Student: What surface does this 65-residue minibinder cover on its target, a helix-turn-helix transcriptional regulator from Acidimicrobiales?

The target: MRNCLYIAMEGSPHHLDDQFKALASPVRRRLLRLVRDEERSVNQLAQSLGASQPATSQHLAVLRDAGLVSVRSHGRSRLYRADHVQLEAARRFFDDYWSSALDRLAEAAQSAAARRRTAS

The starting binder: ESFRELFKKAIKIVKKLIKRGEIEDPEIRRRARRALKAFRAAQEVFGFGDEEDEEELEELLEEVD

In silico complex, binder last:
């Protein structure tokens, strides 16, 4: 049986790319932080950003389409929250990717030092 | 390895590169800058709470930016 991460990735061949593109915006990262531990309405989020509700909704749509936030109805309001399952999957990918990237950075520095020694 | 541990690892690697003078290589400096900016962005999303490491990351960004 496929796990939930595999099923989610299979449904969107660029899902991880969409998540990284969504997270490239400082405004969207701040929105995600605001709903990480609490549910909030568009009005509350717009007030926190000092932005209009249409602009805030647009950012939330990008986050929702990337799977990073979910929304539920509560009365007449819609409450947004971080999707912790998707955030954890993104965190695990970040951990694996960046551990290797840091090692490659150290290796590239060693190669540059070696080139300087052979130039003498 | 947790985000907090990776954050500390990134700081240590970049500090070592600076101490050795390796960031004078433009390619190494660019990669260090990208790594630090990526960790700063991840901290905003995943909620690292270590204020000391945040301050040190910003100092390092000034050195490689």
């Amino acid at each position: 049986m496929r796990n939930c991460l595999y099923i989610a990735m299979e449904g969107s061949p660029h899902h991880l790319d969409d998540q990284f593109k969504a997270l490239a915006s400082p405004v969207r990262r701040r929105l995600l932080r605001l709903v990480r531990d609490e549910e909030r309405s568009v009005n509350q989020l717009a007030q926190s950003l000092g932005a209009s509700q249409p602009a805030t909704s647009q950012h939330l749509a990008v986050l929702r389409d990337a799977g990073l936030v979910s929304v539920r109805s509560h009365g007449r309001s819609r409450l947004y929250r971080a999707d912790h399952v998707q955030l954890e999957a993104a965190r695990r990918f970040f951990d694996d990717y960046w551990s290797s990237a840091l090692d490659r950075l150290a290796e590239a520095a060693q190669s540059a030092a070696a080139r300087r020694r052979t130039a003498s | 390895e947790s985000f907090r541990e990776l954050f500390k690892k990134a700081i240590k690697i970049v500090k070592k590169l600076i101490k050795r003078g390796e960031i004078e290589d433009p390619e190494i400096r660019r990669r260090a800058r990208r790594a630090l900016k990526a960790f700063r962005a991840a901290q905003e999303v995943f909620g690292f709470g270590d204020e000391e490491d945040e301050e040190e990351l910003e100092e390092l960004l000034e050195e490689v930016d």

Tutor: A largely helical one. The binder's first helix lies along the target's Leu102 and Leu105, while its second crosses Trp98 and Phe94 and reaches Arg29. The middle is hydrophobic, with charged residues at the edges. All structures and binding effects here are predictions, and none is a measurement.

Student: The first trial is K9R/K37I. The binder's Lys9, in the first helix, touches the target's Leu102 and forms a salt bridge with Asp103; Lys37, in the second, has no lasting contact. How does predicted affinity change?

Tutor: It rises sharply, and this variant becomes the parent sequence. Arg9 keeps the salt bridge and adds a hydrogen bond to the target's Ser99, while Ile37 meets its Cys4. Arginine's broad guanidinium group can serve neighboring polar partners, and isoleucine offers a nonpolar surface, so either substitution could be responsible.

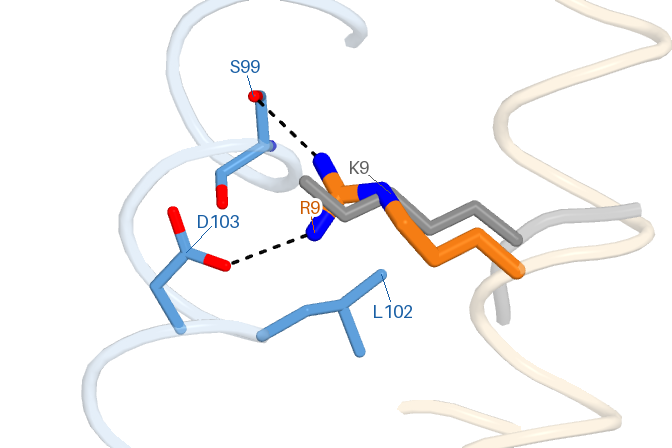
K9R beside the target's Ser99, Leu102 and Asp103, with the old side chain gray, the new one orange and target residues blue. Throughout, dashed lines are the polar contacts of just the one model drawn; the text counts only contacts that most of the models share.

Student: In E22A/I28V, the binder's loop residue Glu22 starts against the target's Ala109, and Ile28, in the second helix, against Leu105, Ala108 and Ala109. In a word or two, what is the predicted consequence for binding?

Tutor: Steep decline. Ala22 only grazes the target's Arg116, and Val28 retains just Ala108. Both side chains are shorter, so they probably cover this stretch of helix less well.

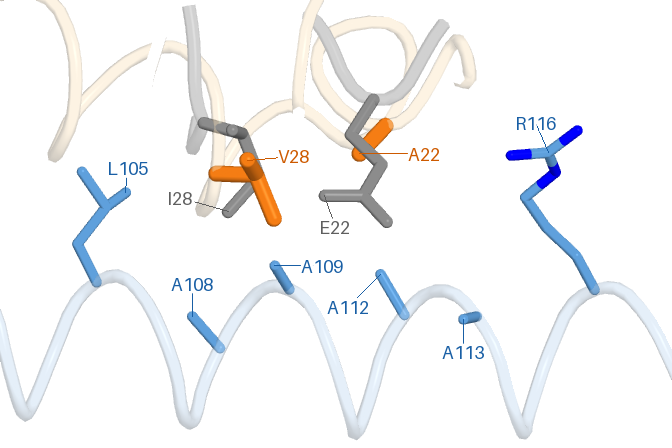
I28V and E22A with the target's Leu105, Ala108, Ala109 and Arg116.

Student: E27D/A41D changes the second helix, where Glu27 makes no consistent contact and Ala41 sits against the target's Leu5 and Arg29. Is this predicted to be a weaker binder?

Tutor: Yes, much weaker. Asp27 still has no partner, and Asp41 leaves Leu5 and only brushes Arg29. The binder's Phe3 and Leu6 also lose aromatic contacts. Aspartate favors helices less than either original residue, which might matter, but the cause is unresolved.

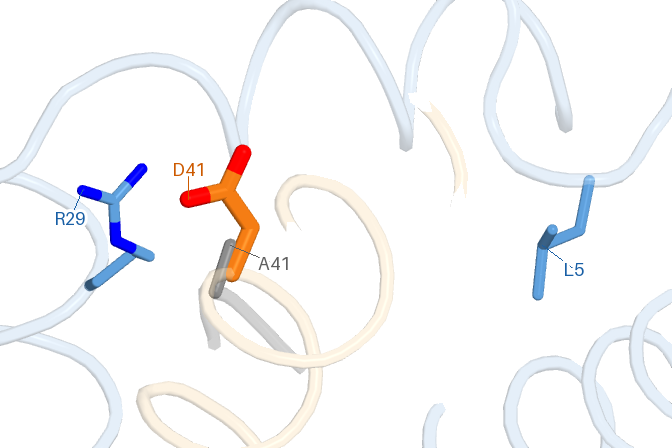
A41D near the target's Leu5 and Arg29.

Student: I13L/A41D pairs that substitution of Ala41 with one at the first helix's Ile13, which touches the target's Leu102. What happens to predicted affinity?

Tutor: It falls a long way. Leu13 extends to the target's Leu105 and Ala106, and Asp41 forms a salt bridge with Arg29. However, the binder's Phe3 loses Phe94, Leu6 loses Trp98 and Ile28 loses Leu105. In this parent sequence, the local gains may come at the cost of the wider fit.

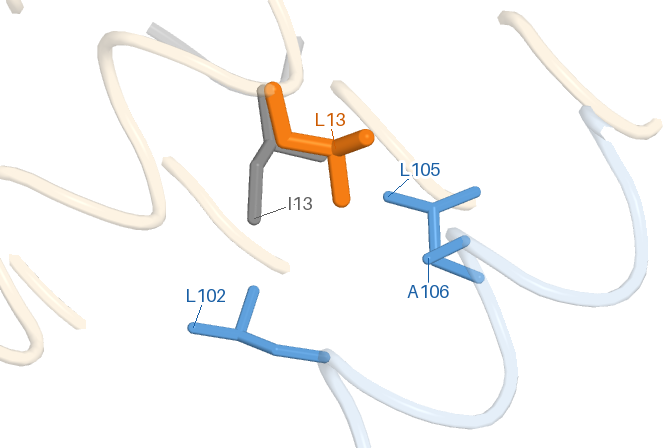
I13L with the target's Leu102, Leu105 and Ala106.

Student: L17R/R31Y replaces the binder's Leu17 and Arg31, which contact the target's Leu105 from different helices. Your brief verdict on predicted binding?

Tutor: Severe decline. No reliable bound arrangement emerges, so there are no new contacts to read. Putting a charge at position 17 against a leucine could be costly, though the tyrosine may contribute too.

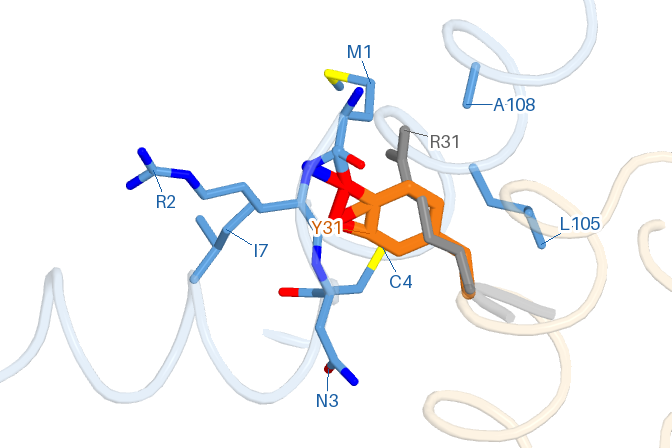
R31Y with target residues including Cys4, Ile7, Leu105 and Ala108.

Student: In E1S/I13L, the binder's terminal Glu1 initially skims the target's Asp95 and Ser99, and Ile13 touches Leu102. Does predicted binding weaken?

Tutor: Yes, greatly. Ser1 has no stable contact, and Leu13 trades Leu102 for Leu105 and Ala106. The binder's Leu6 loses Trp98, and Arg9 loses its hydrogen bond to Ser99. The first helix may sit differently, but neither substitution can be singled out.

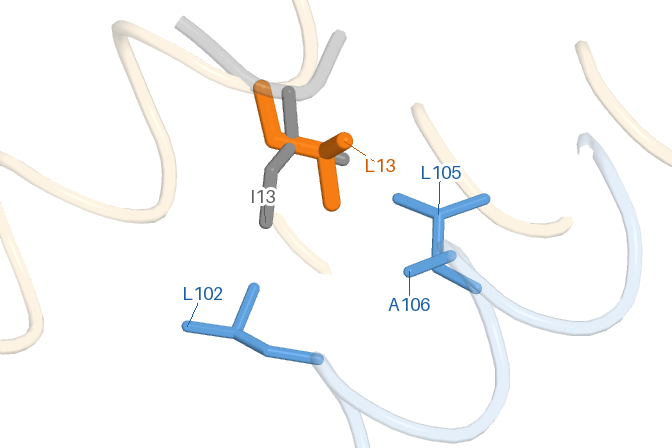
I13L beside the target's Leu102, Leu105 and Ala106.

Student: Next is R9M/E44M. The binder's Arg9 bonds to the target's Ser99 and Asp103, and Glu44, late in the second helix, forms salt bridges with Arg29 and Arg33. Which way does predicted affinity move?

Tutor: Far down, and the binder's placement becomes uncertain. Methionine is long but uncharged, so the likely problem is losing charge pairing at both ends of the interface.

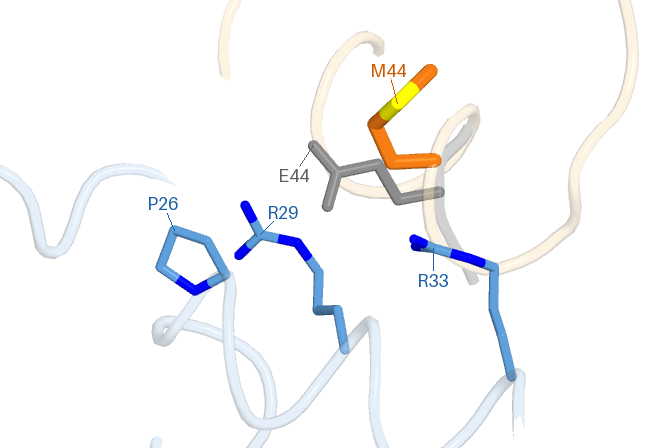
E44M, laid onto the earlier design's pose, with the target's Pro26, Arg29 and Arg33.

Student: I13F/E44M alters the binder's Ile13, against the target's Leu102, and again Glu44, by Arg29 and Arg33. The predicted effect on binding, briefly?

Tutor: Major decline, again without a dependable complex. Keeping Arg9 is not enough here. The missing carboxylate is a shared suspect, although a phenyl ring could also crowd position 13.

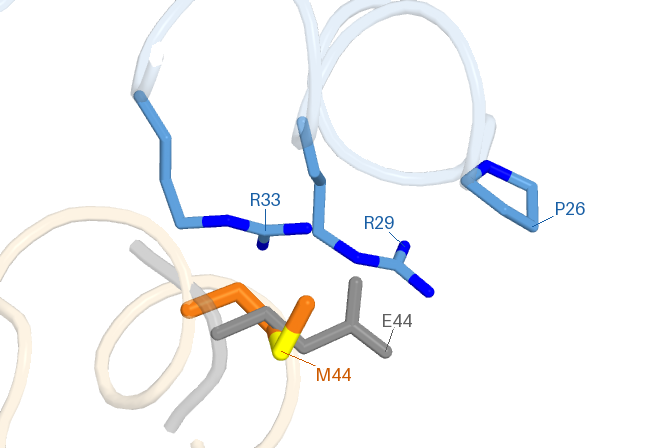
E44M near the target's Pro26, Arg29 and Arg33.

Student: E44W/V45D changes that same Glu44 and its neighbor Val45, which nestles against the target's Leu23 and Arg29. Would this be a weaker binder?

Tutor: Much weaker, by prediction, with no well-defined docking. Moving the acid along by one residue plausibly takes it from the arginines and puts it beside a leucine, while tryptophan adds considerable bulk.

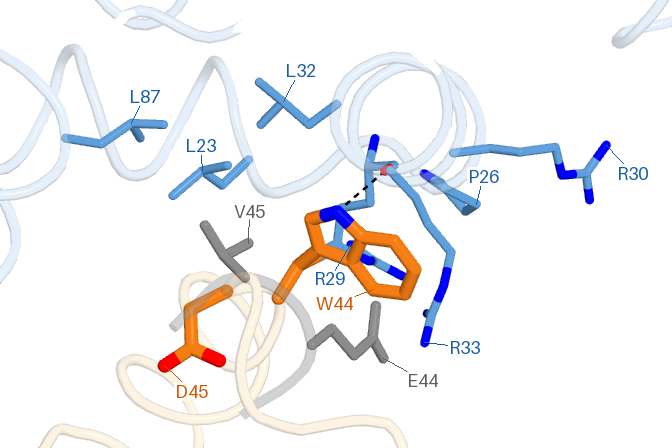
V45D and E44W with the target's Leu23, Arg29, Leu32 and Arg33.

Student: F39W/V45A also replaces Val45, along with the second helix's Phe39, which contacts the target's Phe94, Trp98 and Leu102. How does predicted affinity respond?

Tutor: It drops heavily, and the binding position is unclear. Tryptophan may be too large for that hydrophobic center, or alanine too small to cover Leu23 and Arg29.

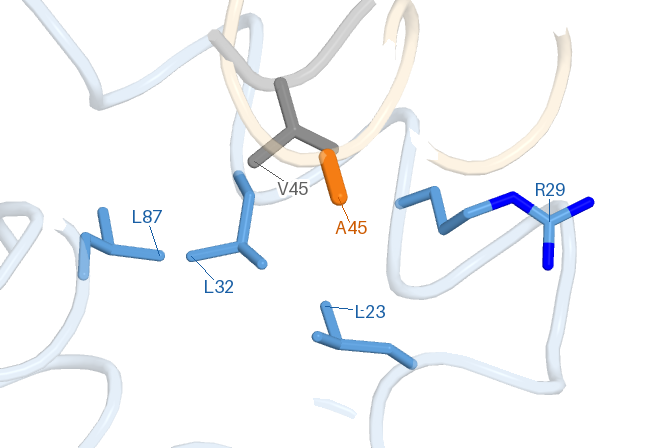
V45A with the target's Leu23, Arg29, Leu32 and Leu87.

Student: For A41L/E44G, the binder's Ala41 starts against the target's Leu5 and Arg29, and Glu44 pairs with Arg29 and Arg33. Can you sum up the binding prediction?

Tutor: Large decline. Leu41 keeps Arg29 but not Leu5, and Gly44 makes only glancing contacts. The binder's Val45 shifts from Arg29 to Leu87. Glycine removes the salt bridges and may loosen the helix, though leucine's size could also matter.

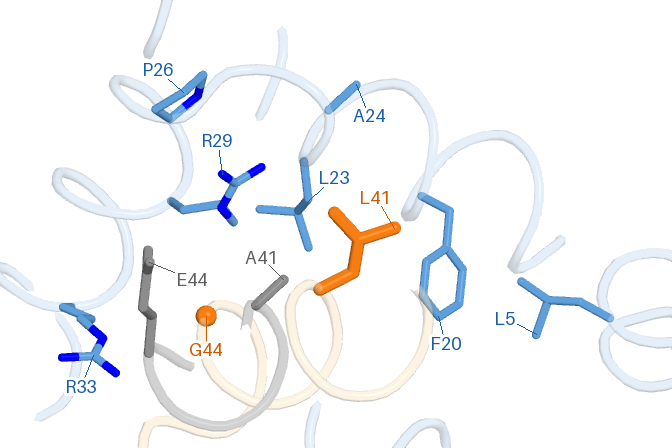
A41L and E44G with the target's Leu5, Arg29 and Arg33.

Student: F48D/G49D lies in the loop after the second helix. Phe48 lightly touches the target's Arg36, and Gly49 has no regular partner. Is predicted binding weaker?

Tutor: No, stronger, and this becomes the parent sequence. Asp49 forms a salt bridge with the target's Arg33, which Asp48 just brushes. The binder's Glu44 gives up its own bridge to Arg33, and Val45 loses Leu23. Extra negative charge probably suits this arginine-rich edge, though the two substitutions are not separated.

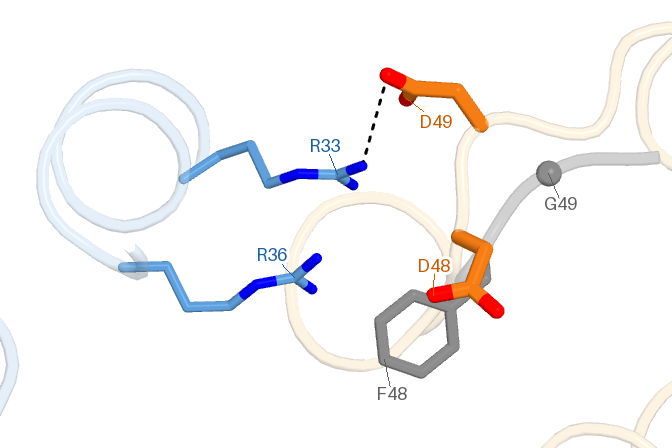
F48D and G49D beside the target's Arg33 and Arg36.

Student: On that parent sequence comes I13L/E22L. The binder's Ile13 touches the target's Leu102, and Glu22 touches Ala109. What does predicted affinity do?

Tutor: It holds about steady, so neither substitution is kept. Leu13 adds the target's Leu105 and Ala106, and Leu22 adds Ala113. Both seem to fit, but the broader contact brings no clear benefit.

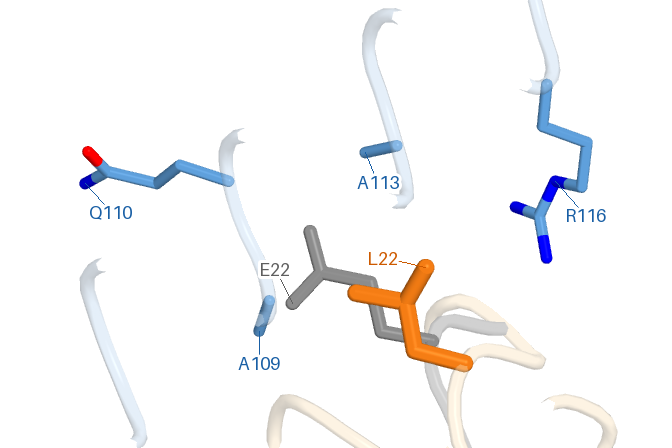
E22L with the target's Ala109, Gln110, Ala113 and Arg116.

Student: I13L/A41D now returns, with the binder's Ile13 still by the target's Leu102 and Ala41 by Leu5 and Arg29. What is the predicted consequence for binding?

Tutor: Essentially none, and the parent sequence stays. Leu13 again reaches Leu105 and Ala106, and Asp41 bridges to Arg29 while retaining Leu5. The earlier losses at Phe94 and Trp98 do not recur. Perhaps the acidic loop makes the binder more tolerant, but the contacts do not establish why the same pair fares so differently.

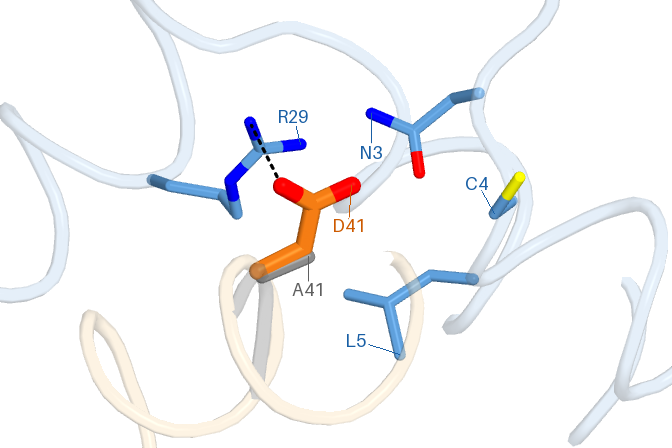
A41D with the target's Asn3, Cys4, Leu5 and Arg29.

Student: R31M/A41D combines that substitution of Ala41 with one at the binder's Arg31, which lies against the target's Leu105. Is it expected to bind more weakly?

Tutor: No, about equally, and it is not carried forward. Met31 touches Leu105 and Ala108, although the binder's Ile28 loses Leu105. Asp41 bridges to Arg29 and hydrogen-bonds to the target's Asn3. Methionine may simply stand in for arginine's nonpolar stem.

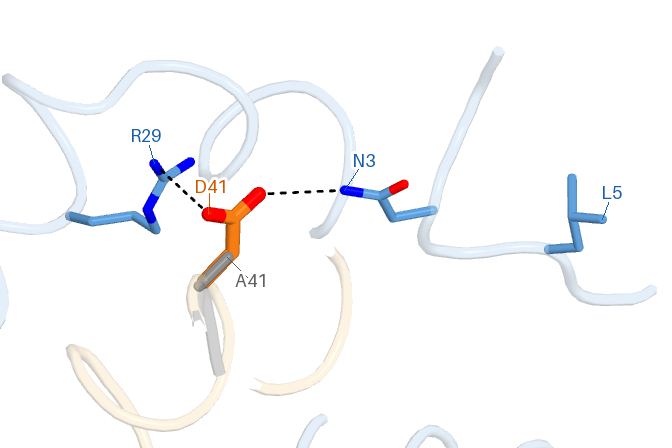
A41D beside the target's Asn3, Leu5 and Arg29.

Student: E22L/A41D takes the binder's Glu22, at the target's Ala109, together with Ala41, at Leu5 and Arg29. How does predicted affinity change?

Tutor: It stays roughly level. Leu22 spreads over the target's Ala109, Ala112 and Ala113, while Asp41 gains the Arg29 salt bridge but leaves Leu5. Exposed salt bridges compete with water, which may limit the benefit.

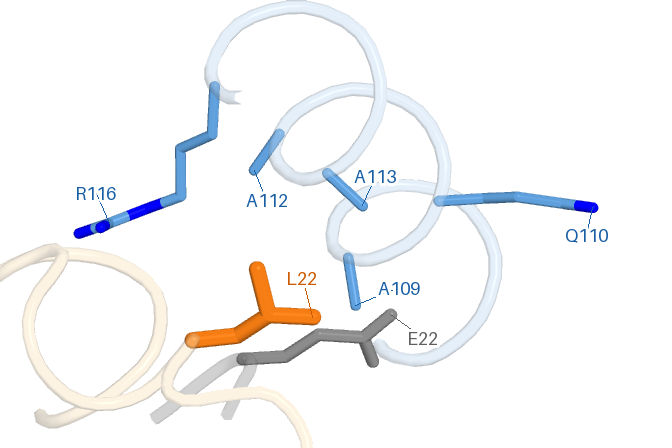
E22L with the target's Ala109, Ala112, Ala113 and Arg116.

Student: Which design comes out best overall?

Tutor: The one carrying K9R/K37I/F48D/G49D. It is predicted to bind far better than the start, with a confidently modelled interface.

Its sequence: ESFRELFKRAIKIVKKLIKRGEIEDPEIRRRARRALIAFRAAQEVFGDDDEEDEEELEELLEEVD

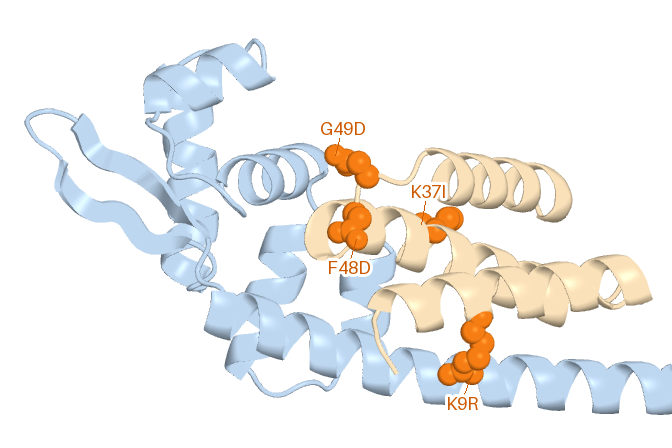
The whole final complex, with the target pale blue, the binder pale orange and side chains that differ from the start as orange spheres.

Student: So what does this target want from a binder?

Tutor: The predictions favor a hydrophobic center with matching charges at its edges. The binder's Phe3, Leu6, Ala38, Phe39 and Phe46 cover the region around the target's Phe94 and Trp98, while Ile13, Leu17 and Ile28 cover Leu102 and Leu105. At the edges, they favor the binder's Arg9 by Ser99 and Asp103, nonpolar Ile37 by Cys4, Glu44 and Val45 by Arg29, and an acidic loop at 48 and 49 by Arg33.

They argue against replacing Glu44 or Val45, putting charge at 17, enlarging 13 or 39 with bigger aromatic side chains, and shortening 22 and 28 together. Each of those warnings rests on paired substitutions. With the acidic loop present, leucine at 13 or 22, methionine at 31 and aspartate at 41 appear tolerated, but their new contacts bring no clear gain in predicted affinity.